The target was a DUF4143 domain-containing protein from Actinomycetes, possibly a single domain of the full protein.

Its sequence: MDVILENRQRQVVAIEVKAASTVRSDDFTGLRRVADRLGDDLIAGIVLYTGTSTLPFGDRMRAVPVSALWQL

The site spanned strands, helices and loops, with many aliphatic side chains and a tryptophan near the C-terminus. The binder was a nanobody, numbered here sequentially along its chain.

The starting design: QVQLVESGGGVVQPGRSLRLSCAASGSTSLILIMGWYRQAPGKQRELVASIFTPVSITNYADSVKGRFTISRDNSKNTMYLQMNSLKPEDTAVYYCYARKLSAGFEGLSSGENYWGQGTQVTVSS

All structures and binding effects described here were computed, not measured. Each mutant was compared with its parent, the best design up to that point.

## Mutant 1

A to I at position 103, G to S at position 107 and S to D at position 110 were together predicted to be harmful. In CDR3, A103 had rested against target L5, N7 and V13, with a backbone hydrogen bond to N7; isoleucine met target Q11 instead. S107 only grazed target R62, and D110 lost the serine's contact with target L72. Either loss could have contributed.

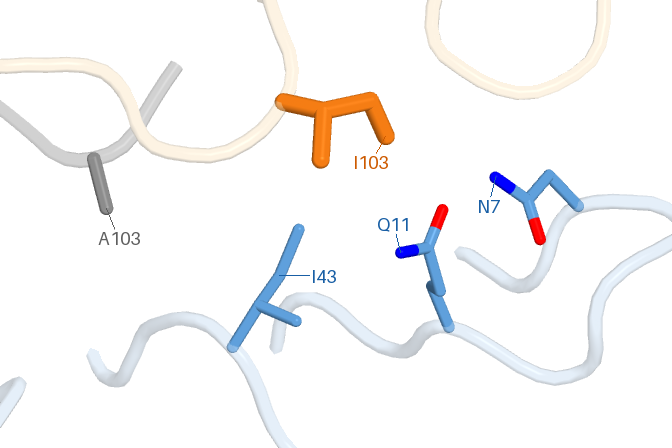
A to I at position 103 near target N7, Q11 and I43, with the old side chain gray, the new one orange and target residues blue. In every panel, a dashed line is a polar contact in that particular model; a bond that most other predictions lack is treated as absent in the text.

## Mutant 2

With F to W at position 52 and S to A at position 110, predicted affinity decreased sharply. F52, in CDR2, had nestled against target L48, L69 and W70, and S110 against target L72. The mutant could not be placed reliably, perhaps because tryptophan fitted that hydrophobic patch poorly.

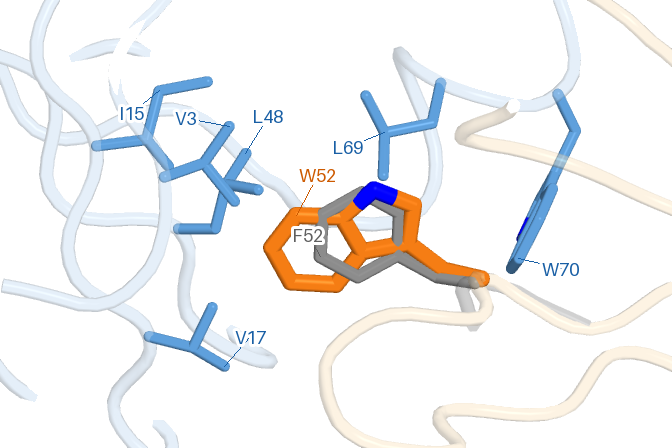
F to W at position 52, overlaid on the parent's pose near target L48, L69 and W70.

## Mutant 3

S to T at position 109 was predicted to be helpful. The CDR3 serine had made no consistent contact, whereas threonine reached target A68, plausibly through its extra methyl group. This mutant became the parent.

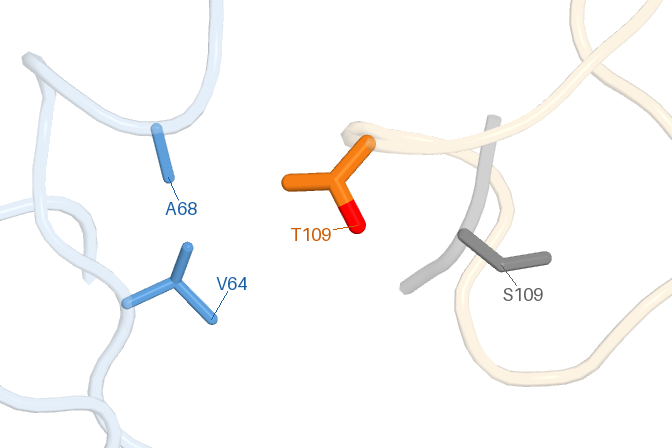
S to T at position 109, with target V64 and A68.

## Mutant 4

P to L at position 54 was predicted to bind much worse. The CDR2 proline had leaned on target V3, and leucine left the binding mode uncertain. Proline's compact ring or its restraint on the backbone may have mattered.

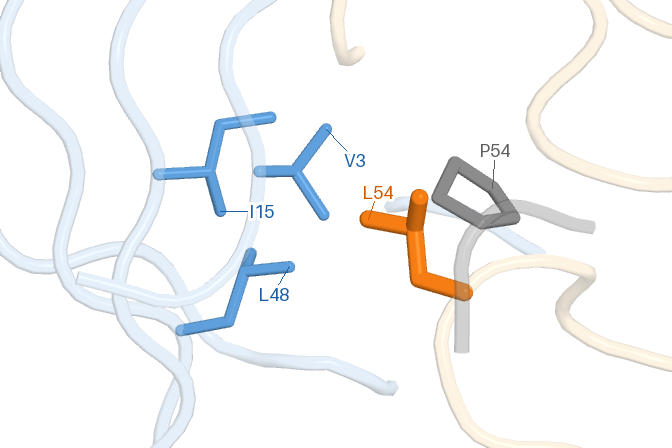
P to L at position 54, with target V3, I15 and L48.

## Mutant 5

I to F at position 33 brought a large decrease in predicted affinity. In CDR1, I33 had lain against target L69 and W70. No dependable complex emerged with phenylalanine, suggesting too little room for a ring.

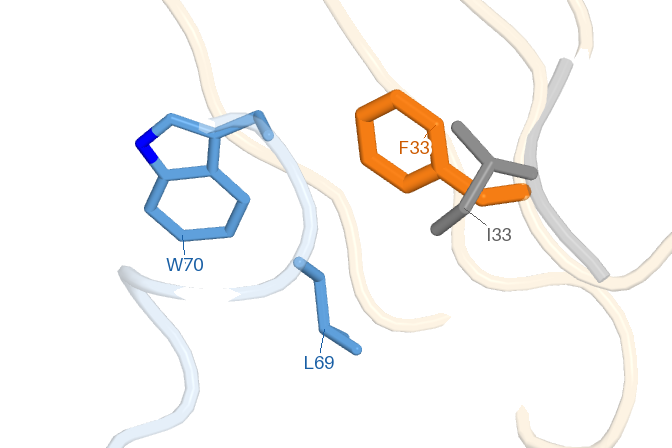
I to F at position 33, with target L69 and W70.

## Mutant 6

I to L at position 51 was predicted to be harmless, with essentially no change. Both isomers only brushed target W70, so this CDR2 position seemed peripheral. Isoleucine stayed.

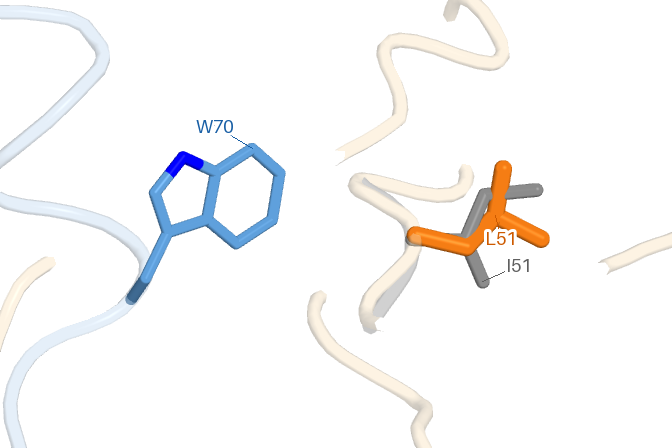
I to L at position 51, with target W70.

## Mutant 7

The mutant with F to L at position 52 and Y to I at position 97 was predicted to bind far worse. It removed aromatic rings that had met target L48, L69 and W70 (position 52) and target L72 (position 97). Its placement was unreliable, and neither mutation could be singled out.

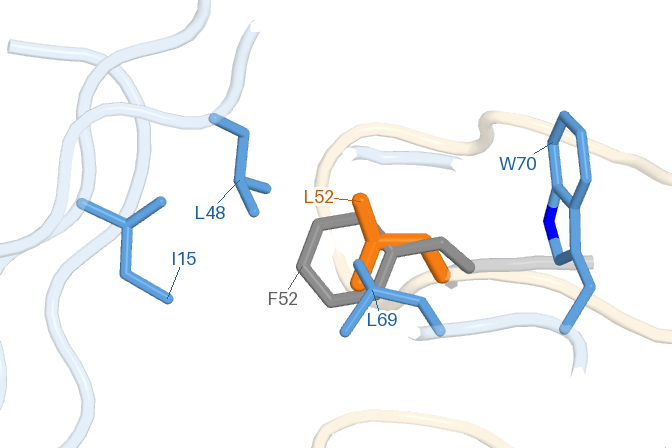
F to L at position 52, with target I15, L48, L69 and W70.

## Mutant 8

Combining I to M at position 33, I to F at position 51 and T to S at position 109 was predicted to be very harmful. A longer chain replaced the isoleucine against target L69 and W70, a ring entered the periphery, and the threonine touching target A68 was gone. No trustworthy arrangement remained to show which mattered.

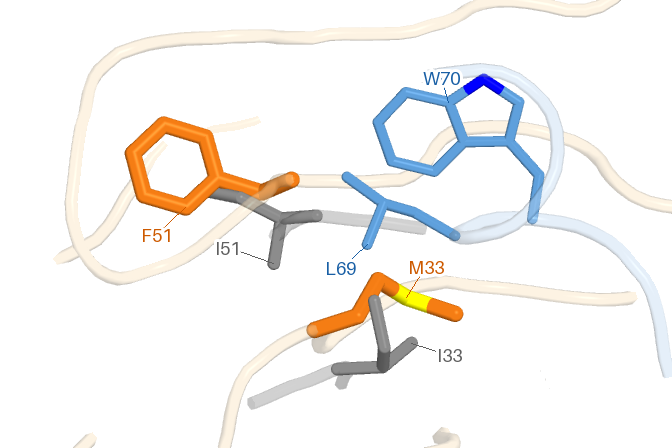
I to M at position 33 and I to F at position 51, with target L69 and W70.

## Mutant 9

Predicted affinity decreased steeply with I to K at position 33 and P to V at position 54. The model could not settle on a complex. Burying a charge against target L69 and W70 would likely be costly, though the proline beside target V3 was also lost.

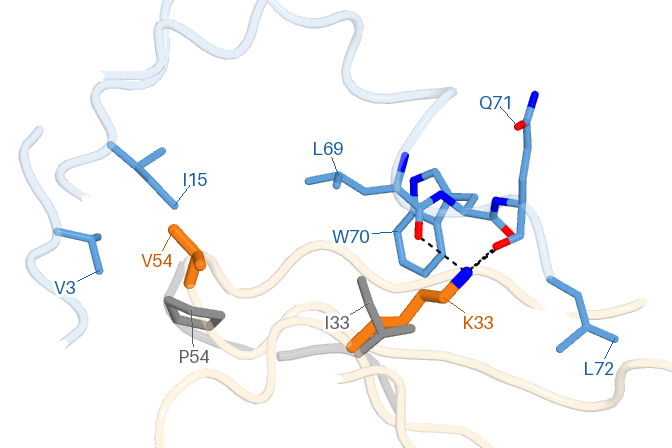
I to K at position 33 and P to V at position 54, with target V3, L69 and W70.

## Mutant 10

I to L at position 33 with F to R at position 105 was predicted to bind worse. Leucine still met target L69 and W70, but arginine lost the phenylalanine's hydrophobic contact with target I43. The nanobody shifted: its V55, I57 and A103 gained contacts, while its L32, Y37 and F52 parted from target L5, L72 and W70, respectively.

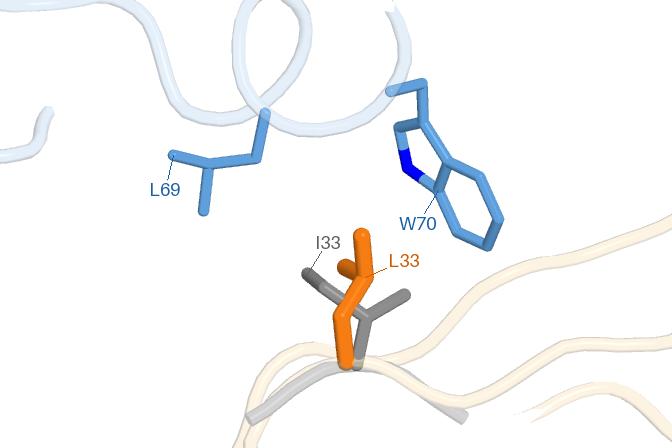
I to L at position 33, with target L69 and W70.

## Mutant 11

L to F at position 108 left predicted affinity about unchanged. The ring kept target I46, L48 and L69, and traded I15 for V64 and A68. Binder R99 gained a contact while binder T109 and W115 lost theirs, so the changes may have cancelled. Leucine was retained.

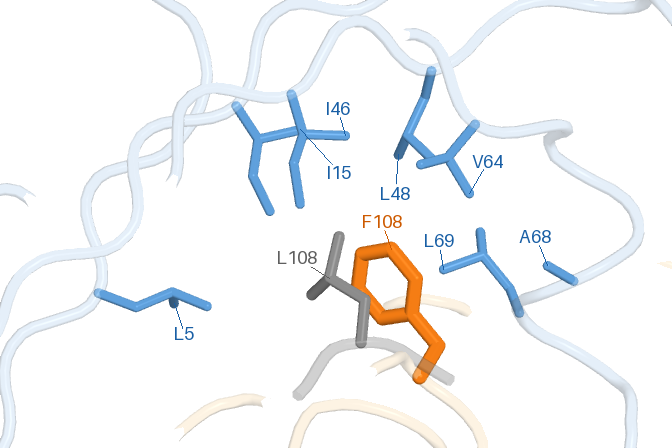
L to F at position 108, with target I15, I46, L48, V64, A68 and L69.

## Mutant 12

L to I at position 32 and I to V at position 33 increased predicted affinity greatly. Contacts did not explain this: position 32 loosened against target L5, and valine kept target W70 but lost L69. A smaller side chain at 33 may have eased the fit, although it was never tested alone. Both mutations were carried forward.

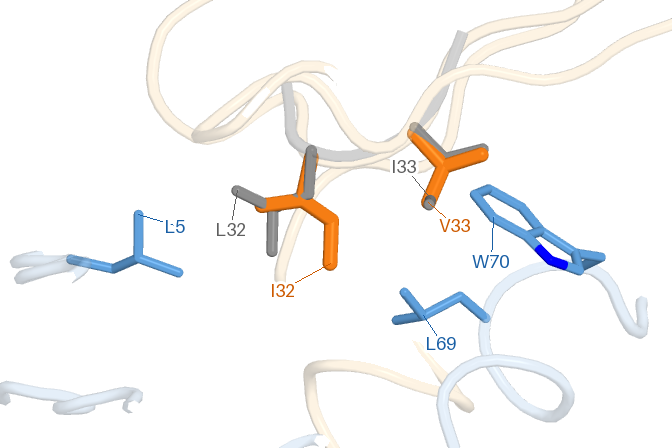
L to I at position 32 and I to V at position 33, with target L5, L69 and W70.

## Mutant 13

The mutant with R to F at position 99 and N to G at position 113 was predicted to bind better. Arginine had hydrogen-bonded to the backbone of target L69 and Q71; phenylalanine instead lay against target L72, a natural hydrophobic partner. Glycine gave up a faint touch on that leucine.

Binder Y97 gained a hydrogen bond to the backbone of target L72, and binder T109 moved from target A68 to L72, while binder L30 and Y37 lost contacts. This became the parent.

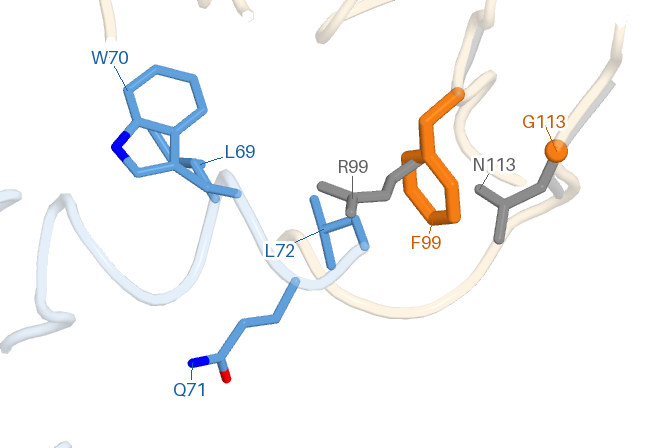
R to F at position 99 and N to G at position 113, with target L69, W70, Q71 and L72.

## Mutant 14

F to L at position 99 was predicted to be strongly harmful. Without the ring against target L72, the binding mode became uncertain. Since the earlier arginine had supported a complex, hydrophobicity alone seemed insufficient; reach may also have counted.

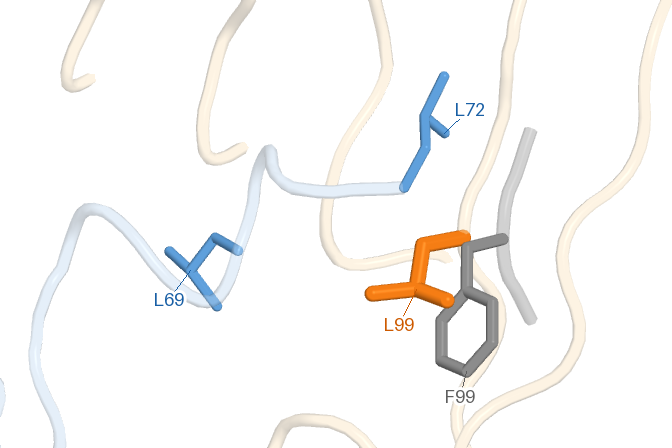
F to L at position 99, with target L69 and L72.

## Mutant 15

After F to L at position 105, predicted affinity decreased dramatically. In this parent, the phenylalanine had spread across target L5, E6, N7, Q11, V12, V13 and I43. Leucine merely skimmed target R62, and binder T109 lost target L72. The broad ring probably anchored CDR3.

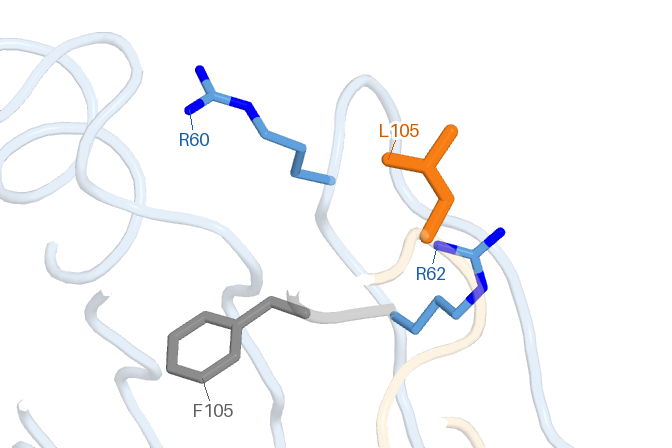
F to L at position 105, with target R60 and R62.

## Mutant 16

V to A at position 55 with G to N at position 113 was predicted to bind much worse. Valine had lightly touched target D2, V3 and V17; alanine grazed only V17. Asparagine again brushed target L72, and binder Y97 lost both its hydrogen bond and its packing there, although binder L108 gained target L69. Y97's bond had come and gone with glycine, hinting at a link that no single mutation tested.

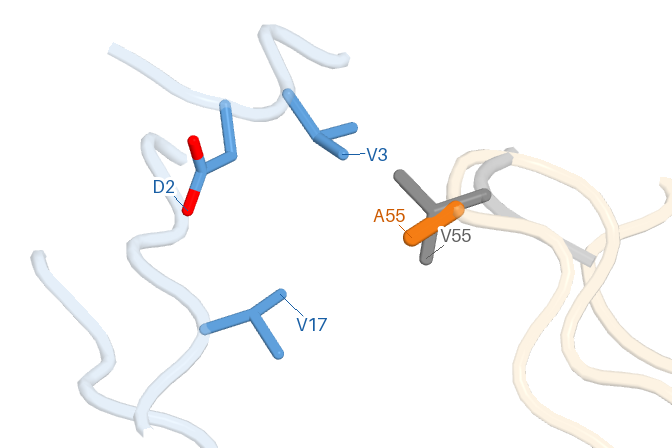
V to A at position 55, with target D2, V3 and V17.

## Mutant 17

Together, S to D at position 56, T to I at position 58 and S to E at position 110 were predicted to be helpful. Direct contacts offered no explanation: positions 56 and 110 did not engage the target before or after, and 58 still only skirted target W70.

Elsewhere, binder V55 and I57 gained contacts with target D2 and V66, and binder A103 switched its backbone hydrogen bond from target N7 to R8. Binder L30 and F105 lost target N7 and Q11, respectively. All three mutations were kept.

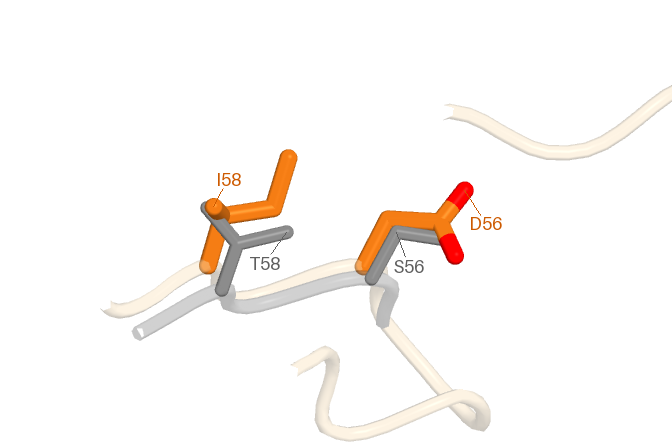
S to D at position 56 and T to I at position 58, with no target residue close enough to draw.

## The design and its target

Mutant 17 was the best overall, predicted to bind far better than the starting design and with a confidently modelled interface. It carried I32, V33, D56, I58, F99, T109, E110 and G113.

Its sequence: QVQLVESGGGVVQPGRSLRLSCAASGSTSLIIVMGWYRQAPGKQRELVASIFTPVDIINYADSVKGRFTISRDNSKNTMYLQMNSLKPEDTAVYYCYAFKLSAGFEGLTEGEGYWGQGTQVTVSS

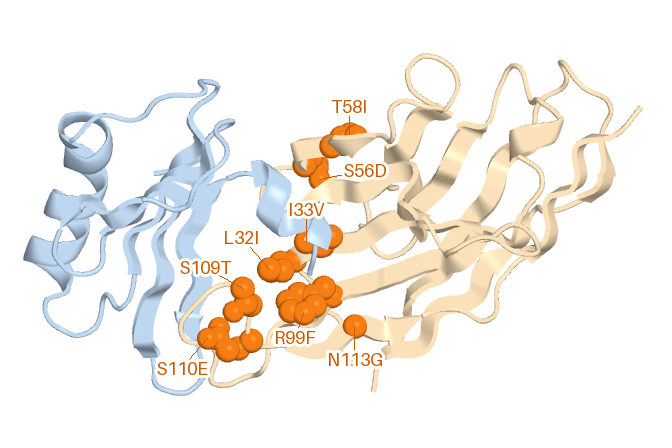
The final complex, with the target pale blue, the binder pale orange and side chains differing from the start as orange spheres.

The predictions favored a closely fitted hydrophobic interface. Around target L48, L69 and W70, they favored phenylalanine at binder position 52 and a small branched residue at 33, with binder S50, I57 and N59 also meeting W70. Proline at binder position 54 suited target V3.

In CDR3, they favored aromatic rings at 97 and 99, with threonine at 109, around target L72. Phenylalanine at 105 covered target L5, E6, N7 and V13, beside a small alanine at 103 that hydrogen-bonded to the target's backbone. Position 108, facing target I15 and I46, accepted leucine or phenylalanine.

The clearest things to avoid, by these predictions, were a ring at binder position 33 and leucine at 54, 99 or 105. Charges at 33 or 105 and replacements of F52 also fared poorly, though only in combined mutants. The added acidic residues that survived lay outside the contact surface.